A protein surface rich in leucine, isoleucine and tryptophan offers much nonpolar area to bury, but when charged residues lie among them, a binder must cover the oily patches without stranding a charge. Such a site occurs on RNA polymerase subunit sigma-24 from Chlorobaculum thiosulfatiphilum, here paired with a 69-residue minibinder. All structures and binding outcomes below are computed, and none has been measured.

Target sequence: MIEIKKTPMDLIDDIYSLAYWMTGNEKASNELVSTTCLNADLKAPETEVLKTFRECYLDAYGQSADLDIHETTENNGGLIESLRQWAADIKLSVLLSELTGMRHAQISDIIGKPVDTVRLWLFWGRKFFAHDNLMRASA

Starting binder sequence: SSSNLSSSETKKLLKIAAKLFKAYDELEEEYHEIVDSDDEEDVELKEEIEEIMEKIQDYMFEIEELLFN

Predicted starting complex, target first:
Amino acid sequence: MIEIKKTPMDLIDDIYSLAYWMTGNEKASNELVSTTCLNADLKAPETEVLKTFRECYLDAYGQSADLDIHETTENNGGLIESLRQWAADIKLSVLLSELTGMRHAQISDIIGKPVDTVRLWLFWGRKFFAHDNLMRASA
Amino acid sequence: SSSNLSSSETKKLLKIAAKLFKAYDELEEEYHEIVDSDDEEDVELKEEIEEIMEKIQDYMFEIEELLFN
């Protein structure tokens, strides 16, 4: 039995798909793919490259640029970043499973959460995204 | 689209999100202490924790959408 590793081009295709579903925007997707490729070692294991993708996404989309949040007397900047990271990690976990077929252990490694957490996120995340599109569109 | 929330509403939602996020983290820690237990009481507690975490996650996603959409 011979294991066939993904080529750098196969990995870039996966990253492109992930970027498109995470951003919904072709221009943003192209920029995210480019940034990921510039910051990643494409010869590294797939999970290491996808960790870089995750970091690039959070850098681009983890800020509150469109929020009308002024100064706060509390550490709201850290909370906003944590909230965005949390939501993004759940969305990314679902996409890694659905679009790339990754196993829970690989997703756990990429996201930095225990496998049992990833399992719950995938169970809840799939339900939420499927229902969110249908239910919120009908509201 | 930018939020239609007032500055006051935004601060209130962030305060609620902070409390929910902290509660979620504490439940997750407790969950992982018992996730592998075969004890009947731990299995029942695990299931209750899962239900509460799911509800908190649903509220957190609603807040995130209100803040960032």

The binder lays two helices across the site. On the first, Leu14, Ala18 and Phe21 meet the target between Asn76 and Trp86, while Tyr24, Glu28, Tyr31 and His32 reach the stretch from Asp116 to Trp124. The second helix runs back from the target's Leu120 and Trp124 to its Ile80 and Leu67. This design is the first lead.

Round 1 introduces Y24R/M60A/F61Y/L67A, and the predicted loss is large. In the lead, binder Tyr24 hydrogen-bonds to target Trp121 and rests on Trp124, binder Met60 and Phe61 cover target Trp86, and the Leu67 residues of the two chains touch. The variant has no reliable pose, so its contacts are unknown. Stripping nonpolar surface with two alanines may hurt, but the four mutations cannot be separated.

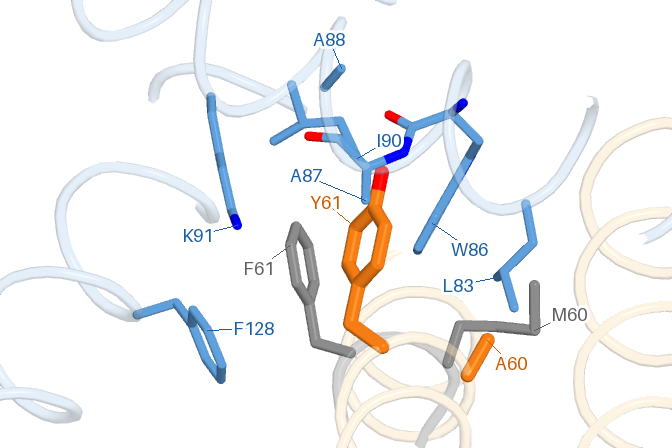
F61Y and M60A near target Trp86, Ala87 and Phe128, with the variant overlaid on the earlier pose; old side chains are gray, new ones orange and target residues blue. Dashes in these pictures mark polar contacts in a single prediction; the discussion ignores those that don't recur across predictions.

In round 2, S7D/Y24L/F61Y scores below the current lead. Binder Ser7 only grazed target Asp68, though an aspartate there could bring like charges together. Leucine at 24 cannot keep the hydrogen bond to target Trp121, and tyrosine at 61 adds a hydroxyl to a nonpolar contact. Without a dependable pose, these remain possibilities.

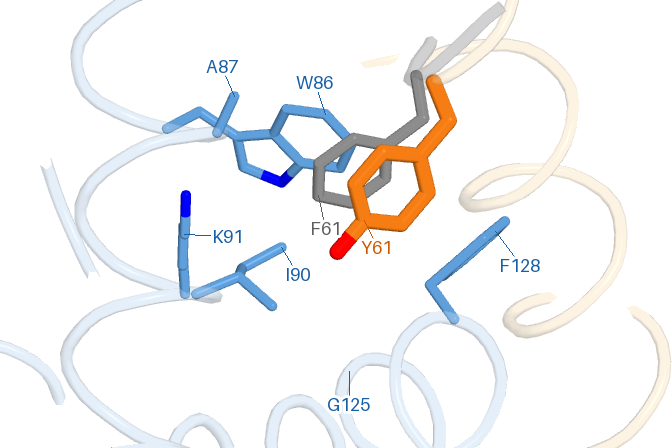
F61Y among target Trp86, Ala87, Ile90 and Phe128.

K11R/L67I/F68E, in round 3, is computed to be unfavorable. Binder Lys11 had no steady partner, whereas Phe68 lay against target Ser64, Leu67, Ile80 and Arg84. Glutamate might pair with that arginine, but it would be a poor cover for the leucine and isoleucine. The variant's placement is uncertain, and no single mutation can be blamed.

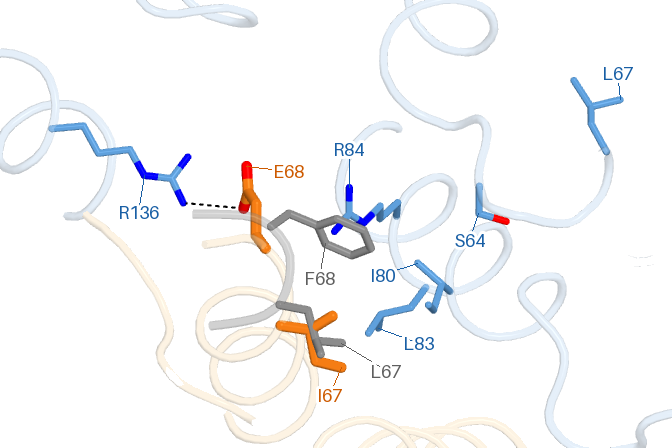
F68E and L67I near target Leu67, Ile80 and Arg84.

Round 4 makes the single mutation L14F, which is predicted to destabilize the complex severely. Binder Leu14 nestles against target Asn76, Leu79 and Ile80, and with phenylalanine no convincing pose remains. Since both side chains are hydrophobic, the likely difficulty is shape: a broad, rigid ring may not fit where a branched aliphatic group does.

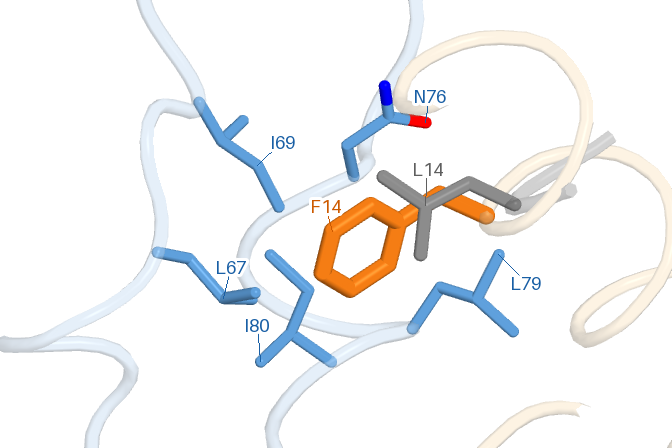
L14F beside target Asn76, Leu79 and Ile80, with the variant overlaid on the earlier pose.

E54D, in round 5, is expected to reduce affinity. Binder Glu54 lies along target Trp124 and forms a salt bridge with Lys127. Aspartate keeps the charge but is a methylene shorter and less suited to a helix. The pose becomes uncertain, and a reasonable inference is that this position needs reach as well as negative charge.

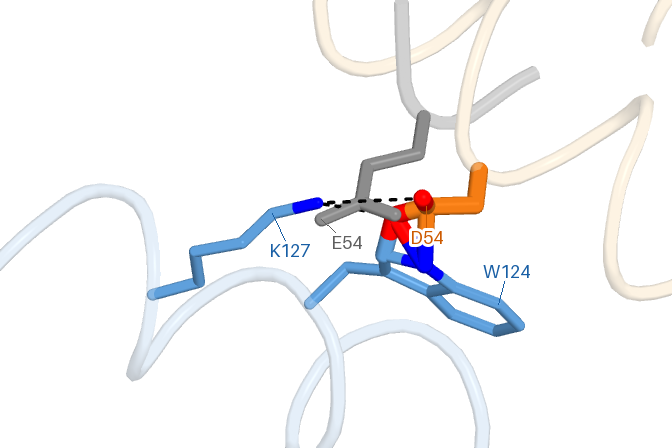
E54D with target Trp124 and Lys127.

Round 6 combines A18L/E54P/F61W/L67E and scores far below the current lead, with no trustworthy pose. The mutations enlarge binder Ala18, which touched target Leu79, and Phe61, which touched target Trp86, Ala87, Ile90 and Phe128. They also place a charge opposite target Leu67 and replace a salt-bridging glutamate with helix-breaking proline. Any of these could contribute.

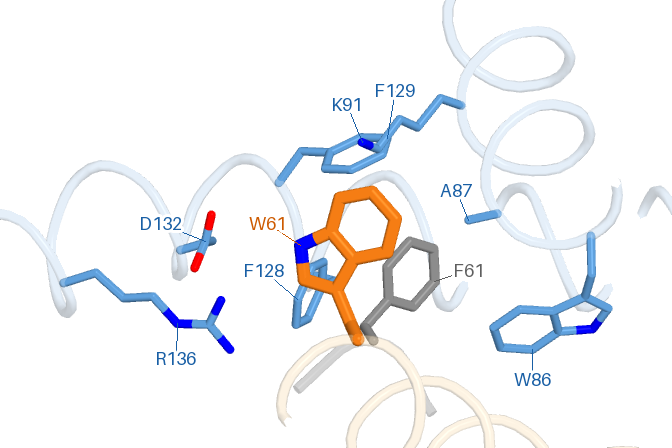
F61W near target Trp86, Ala87 and Phe128, with the variant overlaid on the earlier pose.

In round 7, T10I brings a predicted gain. Binder residue 10 touches target Ile69 both before and after. Exchanging threonine's hydroxyl for hydrocarbon probably gives that isoleucine a better-matched neighbor. The variant becomes the current lead.

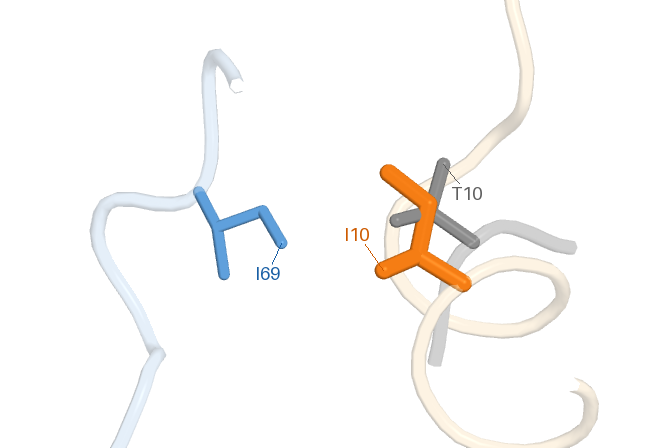
T10I beside target Ile69.

S2A, in round 8, leaves predicted binding essentially unchanged. Binder residue 2 sits in the N-terminal loop and has no lasting contact with the target in either form. Binder Lys11 picks up a contact with target Glu71, to no evident benefit, and the mutation is not kept.

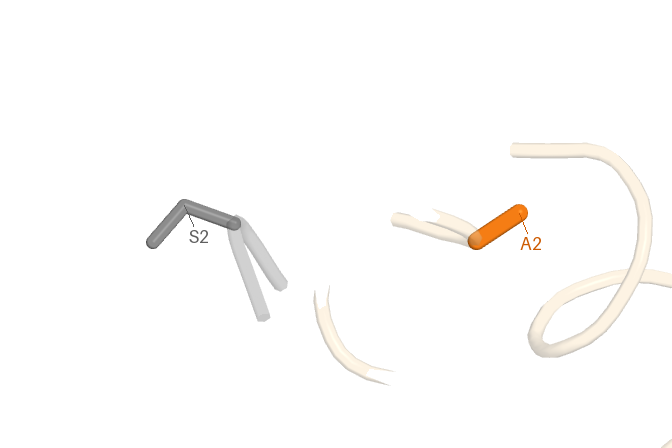
S2A, with the old binder overlaid on the new pose and no target residue close enough to draw.

Round 9 introduces S7T/E54K/L67Y, which is computed to be strongly unfavorable. Binder Ser7 had no steady contact, but lysine at 54 replaces the partner of target Lys127 with a like charge, and tyrosine adds bulk opposite target Leu67. Repulsion is a plausible cause, although the variant cannot be placed with confidence and the mutations are confounded.

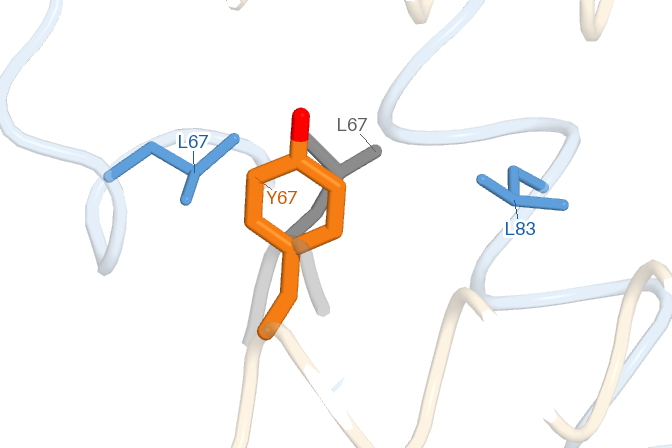
L67Y near target Leu67 and Leu83, with the variant overlaid on the earlier pose.

For L14R/V35I/E65R, in round 10, the predicted loss is again large. Binder Val35 only brushed target Asp116, and Glu65 had no regular partner. Suspicion therefore falls on arginine at 14, which would bring a charge against target Leu79 and Ile80, though no reliable pose is available to confirm it.

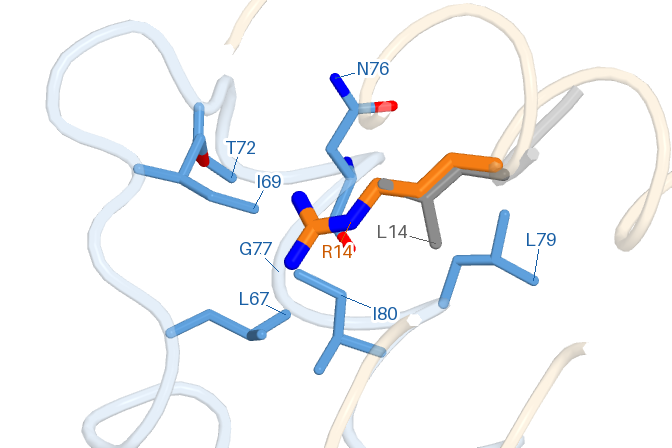
L14R near target Asn76, Leu79 and Ile80, with the variant overlaid on the earlier pose.

Round 11 tests Y31W, which scores level with the current lead. The binder's tyrosine rested on target Leu120, and the larger indole reaches Asp116 as well. Meanwhile binder His32 loses its contact with Asp116, so one contact may simply replace another. The lead keeps Tyr31.

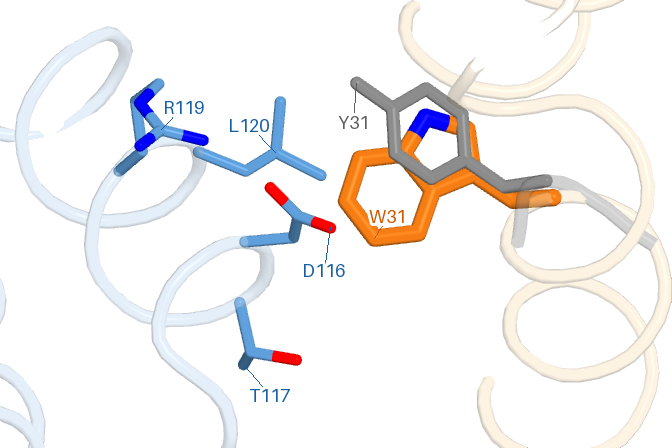
Y31W with target Asp116, Thr117 and Leu120.

F68Y, in round 12, is expected to reduce affinity sharply. Binder Phe68 sits against target Leu67, Ile80 and Arg84, and adding just a hydroxyl leaves no credible pose. The site may lack room for the oxygen, or may bury it without a hydrogen-bonding partner.

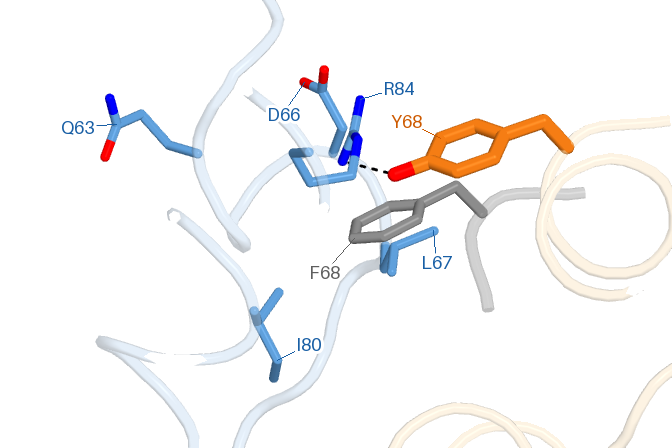
F68Y near target Leu67, Ile80 and Arg84.

In round 13, L14V/E65Q/F68M is predicted to destabilize the complex greatly. Binder residue 65 had no steady contact, but the other two both bore on target Ile80. Valine is shorter than leucine, and methionine lacks phenylalanine's flat face, so this patch may be poorly filled. The pose is unresolved and the cause cannot be assigned.

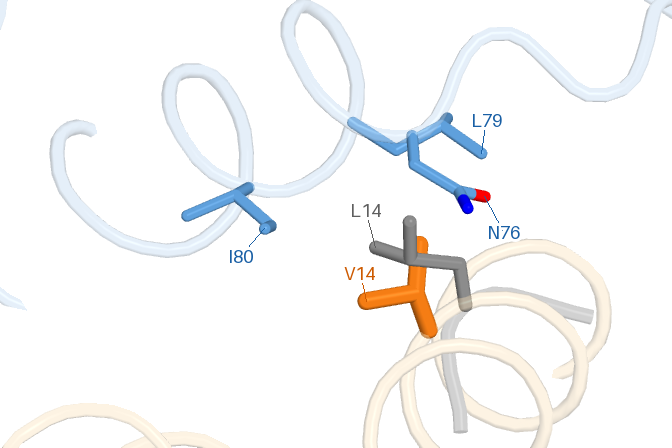
L14V beside target Asn76, Leu79 and Ile80.

Round 14, I10V/V35L/I63V/E65R, scores below the current lead. Binder Val10 still touches target Ile69, Leu35 meets target Asp116 more fully than valine did, residue 63 still just grazes target Leu83, and Arg65 finds no partner. The contacts do not explain the result, though smaller side chains at 10 and 63 may bury less surface.

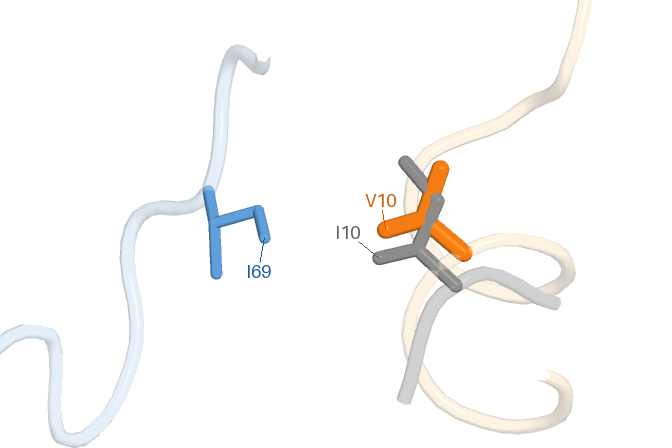
I10V beside target Ile69.

K11H/L14F/M60Y/E64I, in round 15, gives a large predicted loss and no dependable pose. It includes L14F, already computed to be very unfavorable alone. It also removes the salt bridge between binder Glu64 and target Arg84, puts a ring where Met60 met target Trp86, and alters a faint contact with target Glu71. The separate costs of those changes are unknown.

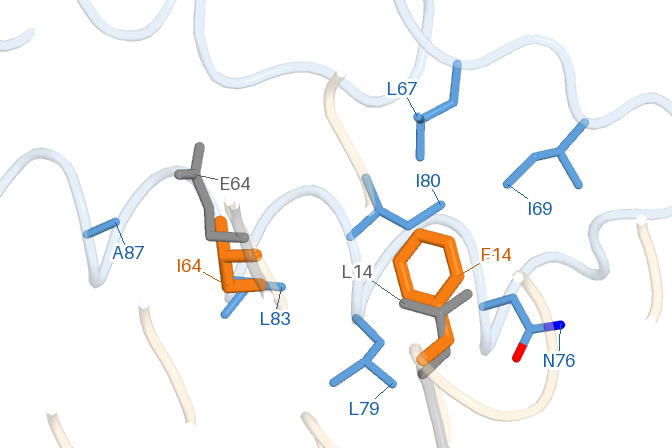
L14F and E64I near target Leu79, Ile80, Leu83 and Ala87, with the variant overlaid on the earlier pose.

In round 16, K11R/Y31W/Q57S is expected to enhance affinity. Binder residue 11 trades a glancing contact with target Glu71 for one with Thr72. Binder Trp31 spreads over target Asp116, Thr117 and Leu120, again with His32 losing Asp116. At 57, serine keeps glutamine's contacts with target Trp86 and Trp124 but touches Phe128 instead of Ile90. Y31W was neutral alone, which points toward the other mutations or their combination. All three pass into the new lead.

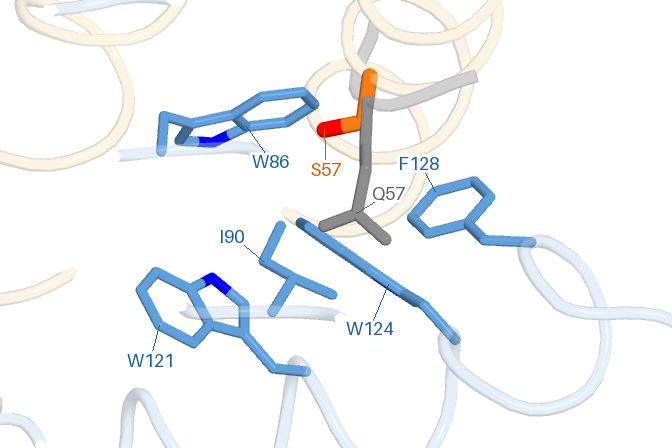
Q57S among target Trp86, Ile90, Trp124 and Phe128.

Round 17 makes E33K, with no appreciable change in predicted binding. Neither side chain at this first-helix position engages the target, which probably explains why a charge reversal matters so little. The lead retains Glu33.

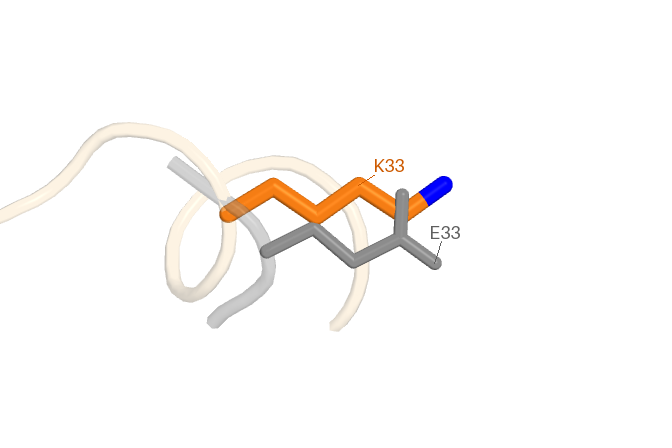
E33K, with no target residue close enough to draw.

The reversion S57Q, in round 18, is computed to be unfavorable. Binder Gln57 regains target Ile90 and loses Phe128. This isolates position 57 and supports a contribution from serine in round 16. A small side chain may let the helix settle against the target's aromatic rings without burying a long polar amide. Ser57 stays.

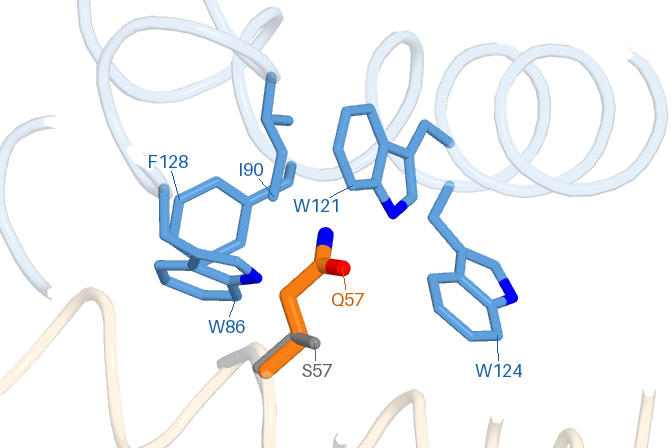
S57Q among target Trp86, Ile90, Trp124 and Phe128.

Round 19 introduces S2A/F21M/Y59R/F61L and scores above the current lead. Binder residues 2 and 59 have no steady target contact before or after. Binder Met21 touches target Ser82 and Leu83, where phenylalanine touched Leu79, Ser82 and Trp86. Binder Leu61 keeps target Ala87 and Phe128 but gives up Trp86, Ile90 and Phe129, and the hydrogen bond from binder His32 to target Thr117 disappears. The contacts alone do not account for the gain. Slimmer side chains may seat more comfortably, but neither was tested alone. All four mutations are kept.

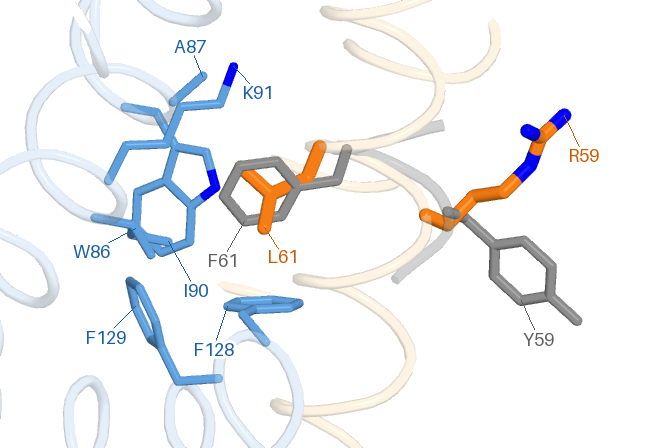
F61L and Y59R near target Trp86, Ala87, Ile90 and Phe128.

This variant is the best design of the series. It carries S2A/T10I/K11R/F21M/Y31W/Q57S/Y59R/F61L, has a confidently modelled interface, and scores far above the starting binder in predicted binding.

Final binder sequence: SASNLSSSEIRKLLKIAAKLMKAYDELEEEWHEIVDSDDEEDVELKEEIEEIMEKISDRMLEIEELLFN

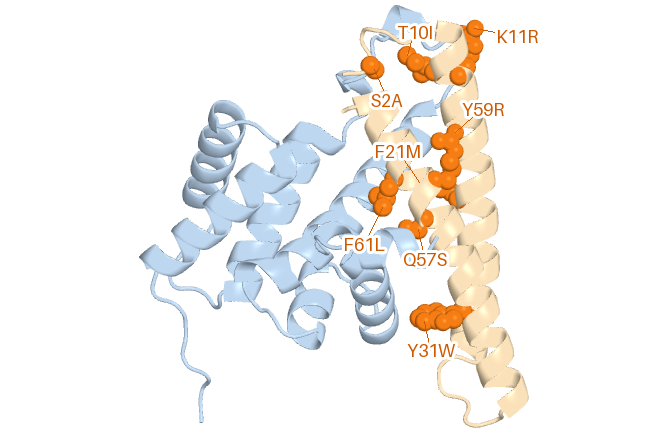
The final complex, with the target pale blue, the binder pale orange and side chains that differ from the start as orange spheres.

For this target, the predictions favor a closely fitted hydrophobic face with well-placed acidic partners. Binder Leu14 and Phe68 cover the patch around target Ile80, and even similar replacements, phenylalanine at 14 or tyrosine at 68, bring large predicted losses. Glutamate at 54 reaches target Lys127, joined in the final model by binder Asp58, while binder Glu64 pairs with target Arg84. Binder Tyr24 hydrogen-bonds to target Trp121 and, with Met53, Ser57 and Met60, covers the region of target Trp86 and Trp124.

Serine is favored over glutamine at binder position 57. Isoleucine is favored over threonine at 10, although that contact is not prominent in the final model. Met21 and Leu61 are supported only as part of a combination, and position 31 accepts tyrosine or tryptophan against target Leu120. The predictions argue against shortening Glu54 and, less directly, against reversing its charge, putting charges on the hydrophobic face or enlarging the side chain at 61. Positions away from the target, such as 2 and 33, offer little on their own.